The target was a DUF6257 family protein from Streptomyces, and the binder was a nanobody. The targeted surface, largely helical, poses a mixed chemical problem: nonpolar side chains (I25, M28, L47, L51) and small ones (A26, A29, A32) lie close to acidic E10, E44 and D48 and to basic K7-type chemistry at K8 and K30. A binder must cover the greasy part while giving the charges suitable partners. Every structure and binding effect described here was computed, not measured, and could be wrong.

Target sequence: MGAPVPAKPEPQLTASEKTKAAWLIARMAKRAVAGPEVDQSDLERKLDRLLDAARKREAEAQSLR
Starting nanobody sequence: QVQLVESGGGLVQAGGSLRLSCVVSGSIGSYYTMGWYRQAPGKQRELVAAITNAGTTSYVDSVKGRFTISKDNAKKTVYLQMNSLKPEDTADYFCNLRRLSGSRENVWGQGTQVTVSS

Co-folded model of the target and the binder:
């Protein structure tokens, strides 16, 4: 088979974004008390959106140089 | 691929202590949760303790004050210190990694048995 698909780059987060990411992930860890099959998809989508917004910001900053 | 290897289980008398270790092989990622789960015969697997990349912890009520989850980033290892063990803690203990960035993964170890005799 071919080489693995590259992972998306890790964006640099602002202080506010770091706080939001930490909050989302902490909520996932707390929710896990309900069991290993508990639905985390809402929190995962919020984290994905936060990371994607940071990637877009970095891409826009790069193009303005 | 990411793999998890648990160790530290065994037979111990009630009131005793054990420390479980879970070593991550491969990339753990920047954003994740890790945790210890346990499963006794005839019961569903339940969370014991969880820890995030930032170090925030969560515990099921039945182990609070007795168990401590911690991590060592340099060794890519998560620990469960189990004190004041009770027979009802007898179970197979599993390490879990939920990687949340890069390539998303939900990975389990093979388990380590803890048996607490009265």
């Amino acid at each position: 088979m071919g080489a693995p698909v590259p992972a998306k780059p890790e964006p640099q987060l602002t202080a506010s974004e770091k706080t939001k990411a930490a909050w989302l992930i902490a909520r996932m860890a707390k929710r896990a008390v309900a069991g290993p099959e508990v639905d985390q998809s809402d929190l995962e989508r919020k984290l994905d959106r936060l990371l994607d917004a940071a990637r877009k910001r970095e891409a826009e900053a790069q193009s303005l140089r | 691929q990411v793999q998890l290897v648990e160790s530290g289980g065994g037979l111990v008398q009630a009131g005793g202590s054990l420390r479980l270790s879970c070593v991550v092989s491969g990339s753990i990622g920047s954003y994740y949760t890790m945790g210890w789960y346990r499963q006794a015969p005839g019961k569903q697997r339940e969370l014991v303790a969880a820890i995030t990349n930032a170090g925030t912890t969560s515990y099921v009520d039945s182990v609070k004050g007795r168990f401590t989850i911690s991590k060592d980033n340099a060794k890519k290892t998560v620990y469960l210190q189990m004190n004041s063990l009770k027979p009802e803690d007898t179970a197979d203990y599993f390490c879990n990694l939920r990687r949340l960035s890069g390539s998303r993964e939900n990975v389990w170890g093979q388990g380590t048995q803890v048996t607490v005799s009265s």

In the starting model, L100 in CDR3 lay against the target's I25, M28 and L47, while R98 and R104, also in CDR3, formed salt bridges with its acids. CDR1 and CDR2 covered the alanine-rich helix, and framework residues Y37, L47 and W108 completed the interface. This design was the first reference.

The A50→M, T52→W, S103→A, R104→H variant showed essentially unchanged predicted binding to the target, and the reference stayed in place. In CDR2, M50 added I25 to the A29 contact of A50, and W52 reached A21 and A22 as well as I25. In CDR3, A103 lost a marginal touch on A7, and H104 replaced salt bridges to E44 and D48 with a hydrogen bond to D48. The binder also shifted on the target. Added nonpolar contact may have offset the lost charge pairing, but the four effects cannot be separated.

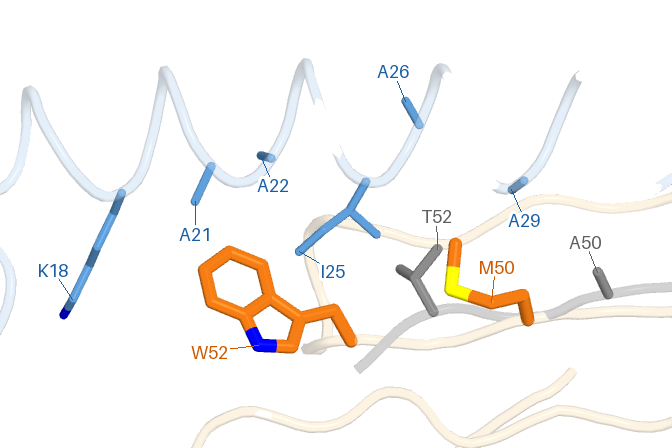
Close-up of T52→W and A50→M, with the old side chains gray, the new ones orange and target residues K18, A21, A22, I25, A26 and A29 blue. The close-ups each come from a single predicted structure, whose polar contacts are dashed; a bond that most other predictions lack is treated as absent in the text.

When L100→V was introduced in CDR3, the complex with the target was predicted to be far weaker, so the reference was retained. Both side chains are nonpolar, and V100 still met I25, M28 and L47. The list of contacts therefore does not explain the loss; the smaller valine may simply have filled the space less well.

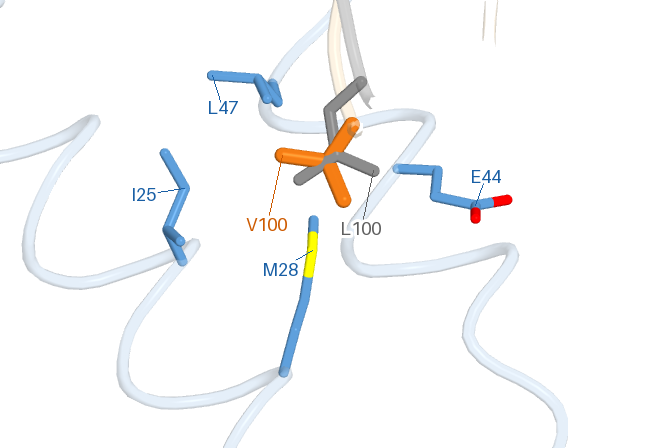
Close-up of L100→V beside target residues I25, M28, E44 and L47.

With N53→G, S58→A, R98→Q and L100→N included, the binder was predicted to underperform the reference by a wide margin, and none was kept. In the reference, N53 only grazed I25, S58 hydrogen-bonded to the backbone of A29, R98 paired with E44, and L100 covered I25, M28 and L47. The model gave no dependable placement for the variant, so its new contacts are unknown. Polar N100 probably suited that nonpolar surface poorly, although the loss of charge at position 98 could also have contributed.

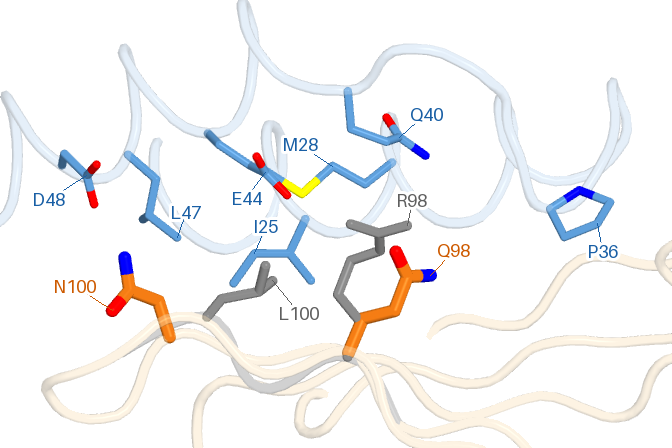
Close-up of L100→N and R98→Q, with the variant laid onto the earlier design's pose, near target residues I25, M28, P36, Q40, E44, L47 and D48.

The Y32→S, T52→V, G102→A, R104→P variant showed much reduced predicted binding to the target, and the reference did not change. Y32 in CDR1 and G102 in CDR3 had made only marginal contacts, whereas T52 rested on I25 and R104 formed salt bridges with E44 and D48. No trustworthy pose was obtained for the variant. Proline carries no charge and could not replace those salt bridges, a plausible part of the loss, but the other three replacements were not tested apart from it.

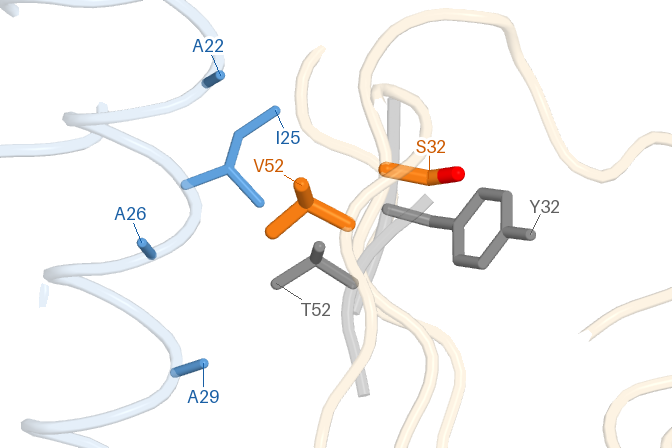
Close-up of T52→V and Y32→S near target residues A22, I25, A26 and A29.

When L100→M and R104→H were introduced together in CDR3, the complex was predicted to be far weaker, and the pair was dropped. M100 kept all three contacts of L100, with I25, M28 and L47. H104 still met E44 and D48, but a hydrogen bond to D48 replaced the two salt bridges. A50 also lost its contact with A29. Weaker charge pairing may have contributed, yet H104 had also been present in the roughly neutral first variant, so it is not a sufficient explanation by itself.

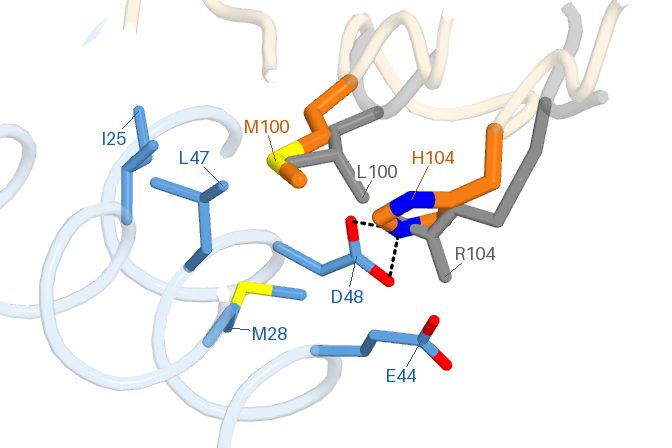
Close-up of L100→M and R104→H near target residues I25, M28, E44, L47 and D48.

With R104→K included, the binder was predicted to outbind the reference, and it became the new reference. R104 had contacted E44 and bridged both E44 and D48; K104 kept only the salt bridge with D48. The replacement preserved the positive charge that this acidic edge favors, but the shorter list of contacts does not show why lysine scored as an improvement over arginine.

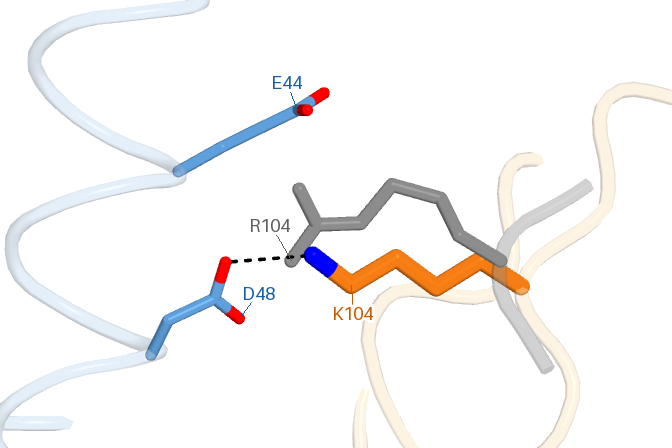
Close-up of R104→K near target residues E44 and D48.

The T33→I, N53→S variant showed about the same predicted binding as the K104 reference, which was kept. In CDR1, I33 turned the marginal contacts of T33 with I25, M28 and A29 into closer packing, as expected for a larger nonpolar side chain. In CDR2, S53 grazed I25 much as N53 had. R98 gained contact with Q40, while A50 lost A29, so gains and losses may have roughly cancelled.

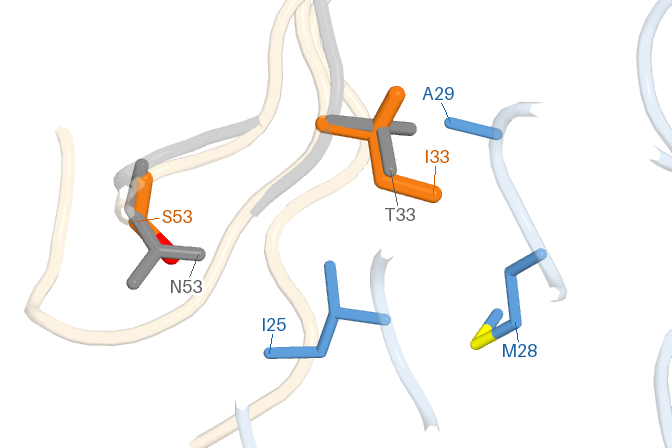
Close-up of T33→I and N53→S near target residues I25, M28 and A29.

When S101→R was introduced in CDR3, the complex was predicted to be weaker, and the reference stood. S101 had made a hydrogen bond to E10. R101 packed against E10 and L51 and formed salt bridges with E10, D48 and D52, and T33 gained contact with A29. However, R101 also came close to the target's R55, and repulsion between these like charges may have outweighed the new attractions.

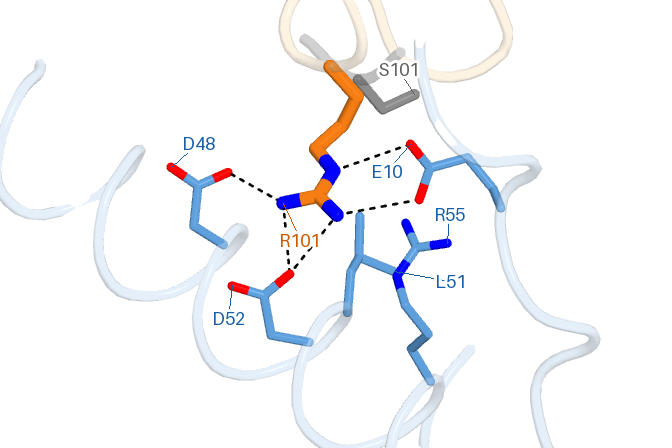
Close-up of S101→R near target residues E10, D48, L51, D52 and R55.

With T33→V and S58→K included, the binder was predicted to outbind the reference, and both replacements were carried forward. V33 in CDR1 settled against A29, where T33 had made only marginal contact. In CDR2, K58 gave up the hydrogen bond of S58 to the A29 backbone but packed along A29 and K30. Framework residue V60 also gained contact with the target's V33. Greater nonpolar coverage is a reasonable explanation, though the contribution of each replacement was not isolated.

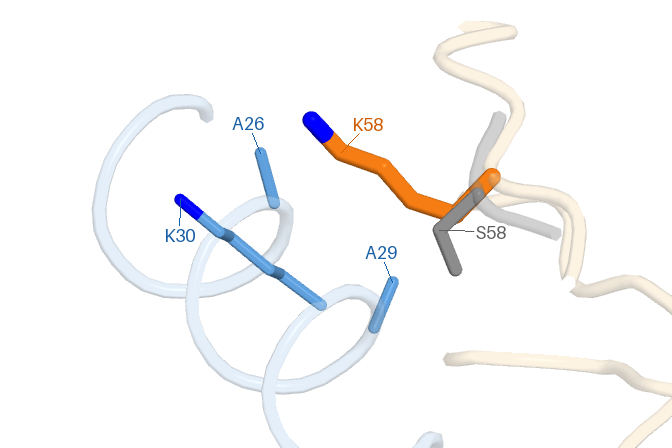
Close-up of S58→K near target residues A26, A29 and K30.

The T52→F variant showed much reduced predicted binding to the target, leaving the reference as it was. T52, in CDR2, had rested on I25. The model offered no reliable position for F52, so the cause cannot be read from contacts. Bulk alone is an incomplete explanation, because the still larger W52 had been tolerated in the first variant, alongside other replacements and a shifted pose.

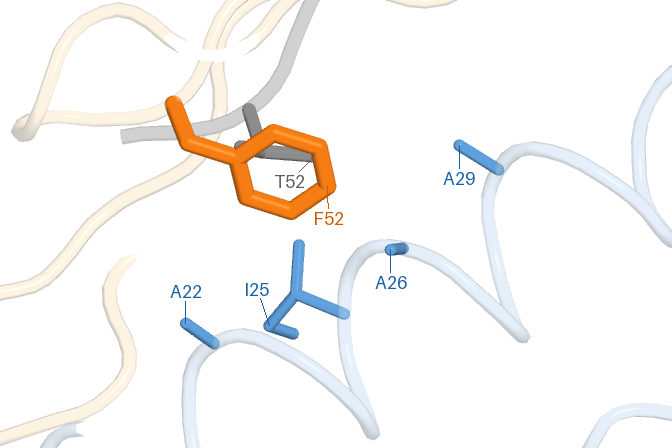
Close-up of T52→F near target residues A22, I25, A26 and A29.

When Y31→L, V33→L, T56→Y and R99→G were introduced, the complex was predicted to be tighter, and all four entered the new reference. In CDR1, L31 kept I25 and L51 but lost the contacts of Y31 with E10 and L13, while L33 added M28 to A29. In CDR2, Y56 extended the A26 contact of T56 to A29 and K30. Position 99 in CDR3 had no steady target contact before or after. S30 gained hydrogen bonds to E10 through both backbone and side chain, and K58 reached V33. Broader coverage of the helix may explain the gain, but no single replacement can be credited.

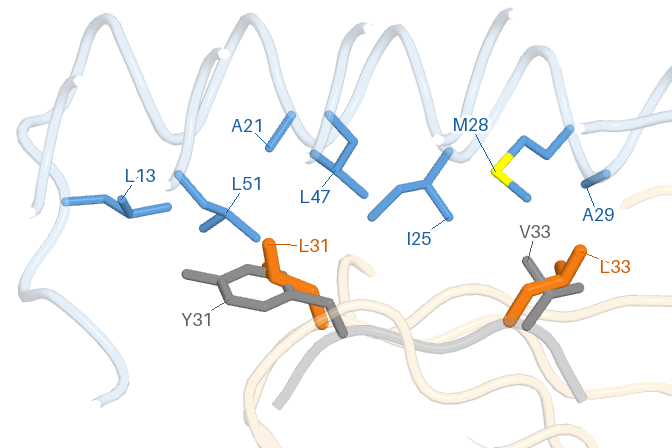
Close-up of Y31→L and V33→L near target residues L13, A21, I25, M28, A29, L47 and L51.

With L33→W and Y56→W included, the binder was predicted to track the reference closely, and the reference was kept. W33 added I25 and A32 to the M28 and A29 contacts of L33, and W56 matched the contacts of Y56 with A26, A29 and K30. Elsewhere, R98 exchanged its salt bridge with E44 for a hydrogen bond to the P36 backbone, the S101 backbone hydrogen-bonded to R55, K104 packed against E44, and K58 lost A29. The wider aromatic surface was probably offset by the lost charge pairing.

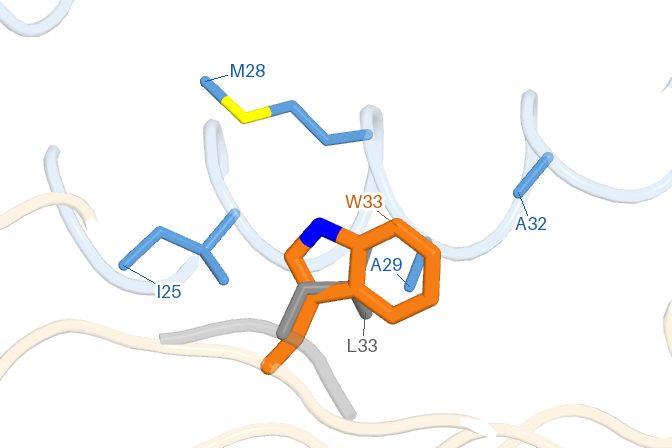
Close-up of L33→W near target residues I25, M28, A29 and A32.

The L33→I, Y56→S, K58→S, R98→L variant showed much reduced predicted binding to the target, and nothing was carried forward. I33 covered I25, M28 and A29, so position 33 kept its nonpolar contact. S56 and S58, however, only brushed residues that Y56 and K58 had packed against. L98 lost both Q40 and the salt bridge with E44, merely grazing M28, and W108 lost P36. The smaller CDR2 side chains and the missing charge at position 98 are likely joint causes.

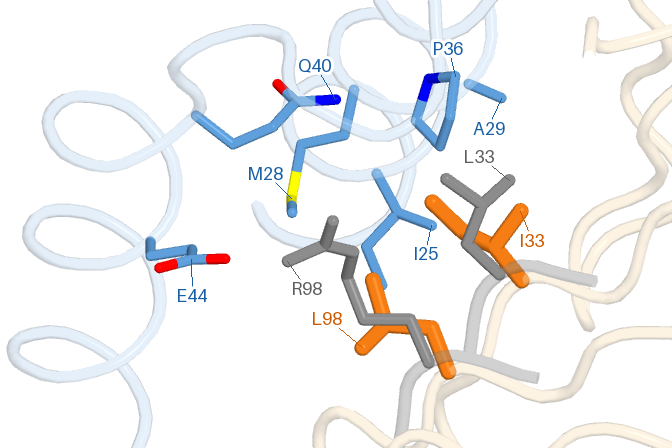
Close-up of L33→I and R98→L near target residues I25, M28, A29, P36, Q40 and E44.

When G29→D and L33→S were introduced in CDR1, the complex was predicted to be far weaker, and the reference remained. G29 had only grazed E10, whereas L33 packed against M28 and A29. No dependable pose was available for the variant. Polar S33 was probably a poor match for that nonpolar contact, and D29 may have placed negative charge near E10; the two effects remain unseparated.

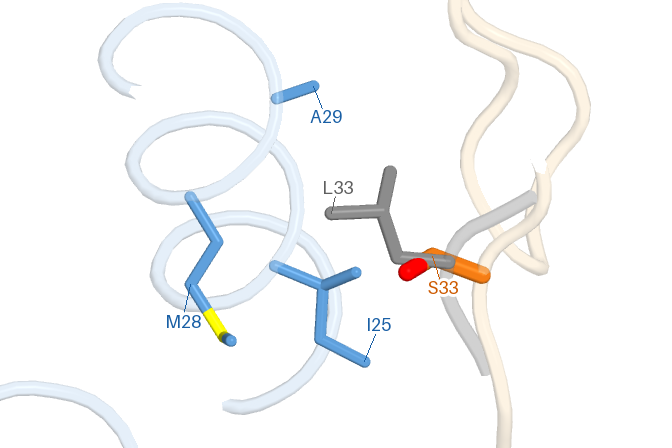
Close-up of L33→S, with the variant laid onto the earlier design's pose, near target residues I25, M28 and A29.

With Y56→S, K58→N, R98→K and K104→R included, the binder was predicted to underperform the reference, which was kept. S56 retained only a marginal touch on A26, and N58 kept A29 and K30 but lost V33, as did V60. K98 grazed Q40 without the salt bridge to E44, while R104 preserved the one to D48. Reduced CDR2 coverage and the lost E44 pairing may both have mattered.

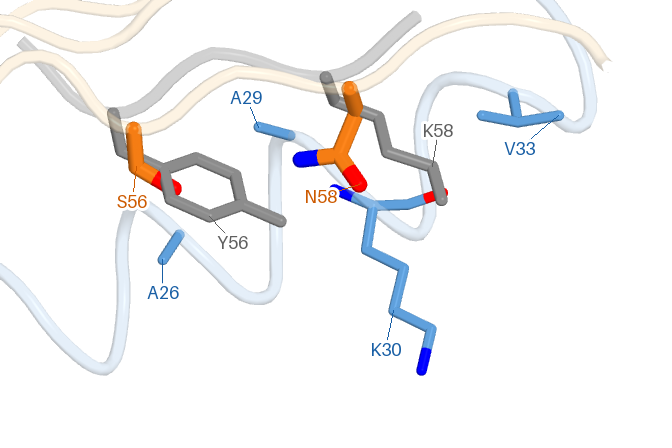
Close-up of K58→N and Y56→S near target residues A26, A29, K30 and V33.

The R98→H variant showed essentially unchanged predicted binding to the target, so the reference again stood. R98 had packed against Q40 and bridged E44; H98 lost the Q40 contact but made a hydrogen bond to E44. That retained polar link may have been enough to compensate.

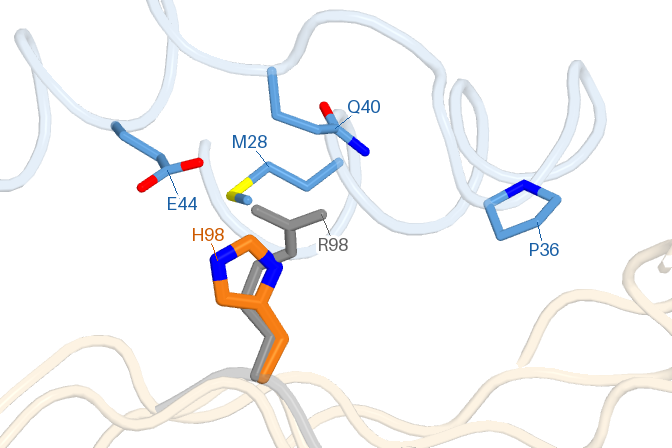
Close-up of R98→H near target residues M28, P36, Q40 and E44.

The best design overall was therefore the reference that carried L31, L33, Y56, K58, G99 and K104, predicted to bind far better than the starting nanobody.

Final nanobody sequence: QVQLVESGGGLVQAGGSLRLSCVVSGSIGSLYLMGWYRQAPGKQRELVAAITNAGYTKYVDSVKGRFTISKDNAKKTVYLQMNSLKPEDTADYFCNLRGLSGSKENVWGQGTQVTVSS

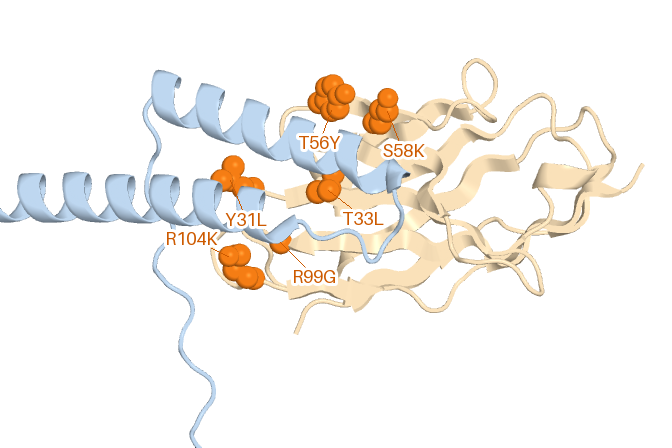
The whole final complex, with the target pale blue, the binder pale orange and the side chains that differ from the start shown as orange spheres.

The predictions favor a binder that covers the target's nonpolar helical surface closely and meets its acids with selected polar or positive groups. L100 is central, over I25, M28 and L47: valine alone was predicted to be far worse, and methionine and asparagine appeared only in losing combinations. Position 33 favors a nonpolar side chain against M28 and A29. Leucine was kept and tryptophan was about equal in combination, while serine appeared only in a much weaker pair. At position 56, tyrosine or tryptophan gave broad contact, and K58 supported it; smaller replacements at both positions accompanied losses, never in isolation.

Near the acids, K104 facing D48 was favored over arginine in the one direct comparison. R98 suits E44, but histidine was predicted to be equivalent, and one neutral variant lost that salt bridge altogether, so the bridge is helpful rather than clearly essential. S101 is best left small, since arginine there approached R55. T52 should not become phenylalanine, though tryptophan was tolerated in one combination. The benefits of L31 and G99 remain unresolved because they arrived together with other replacements.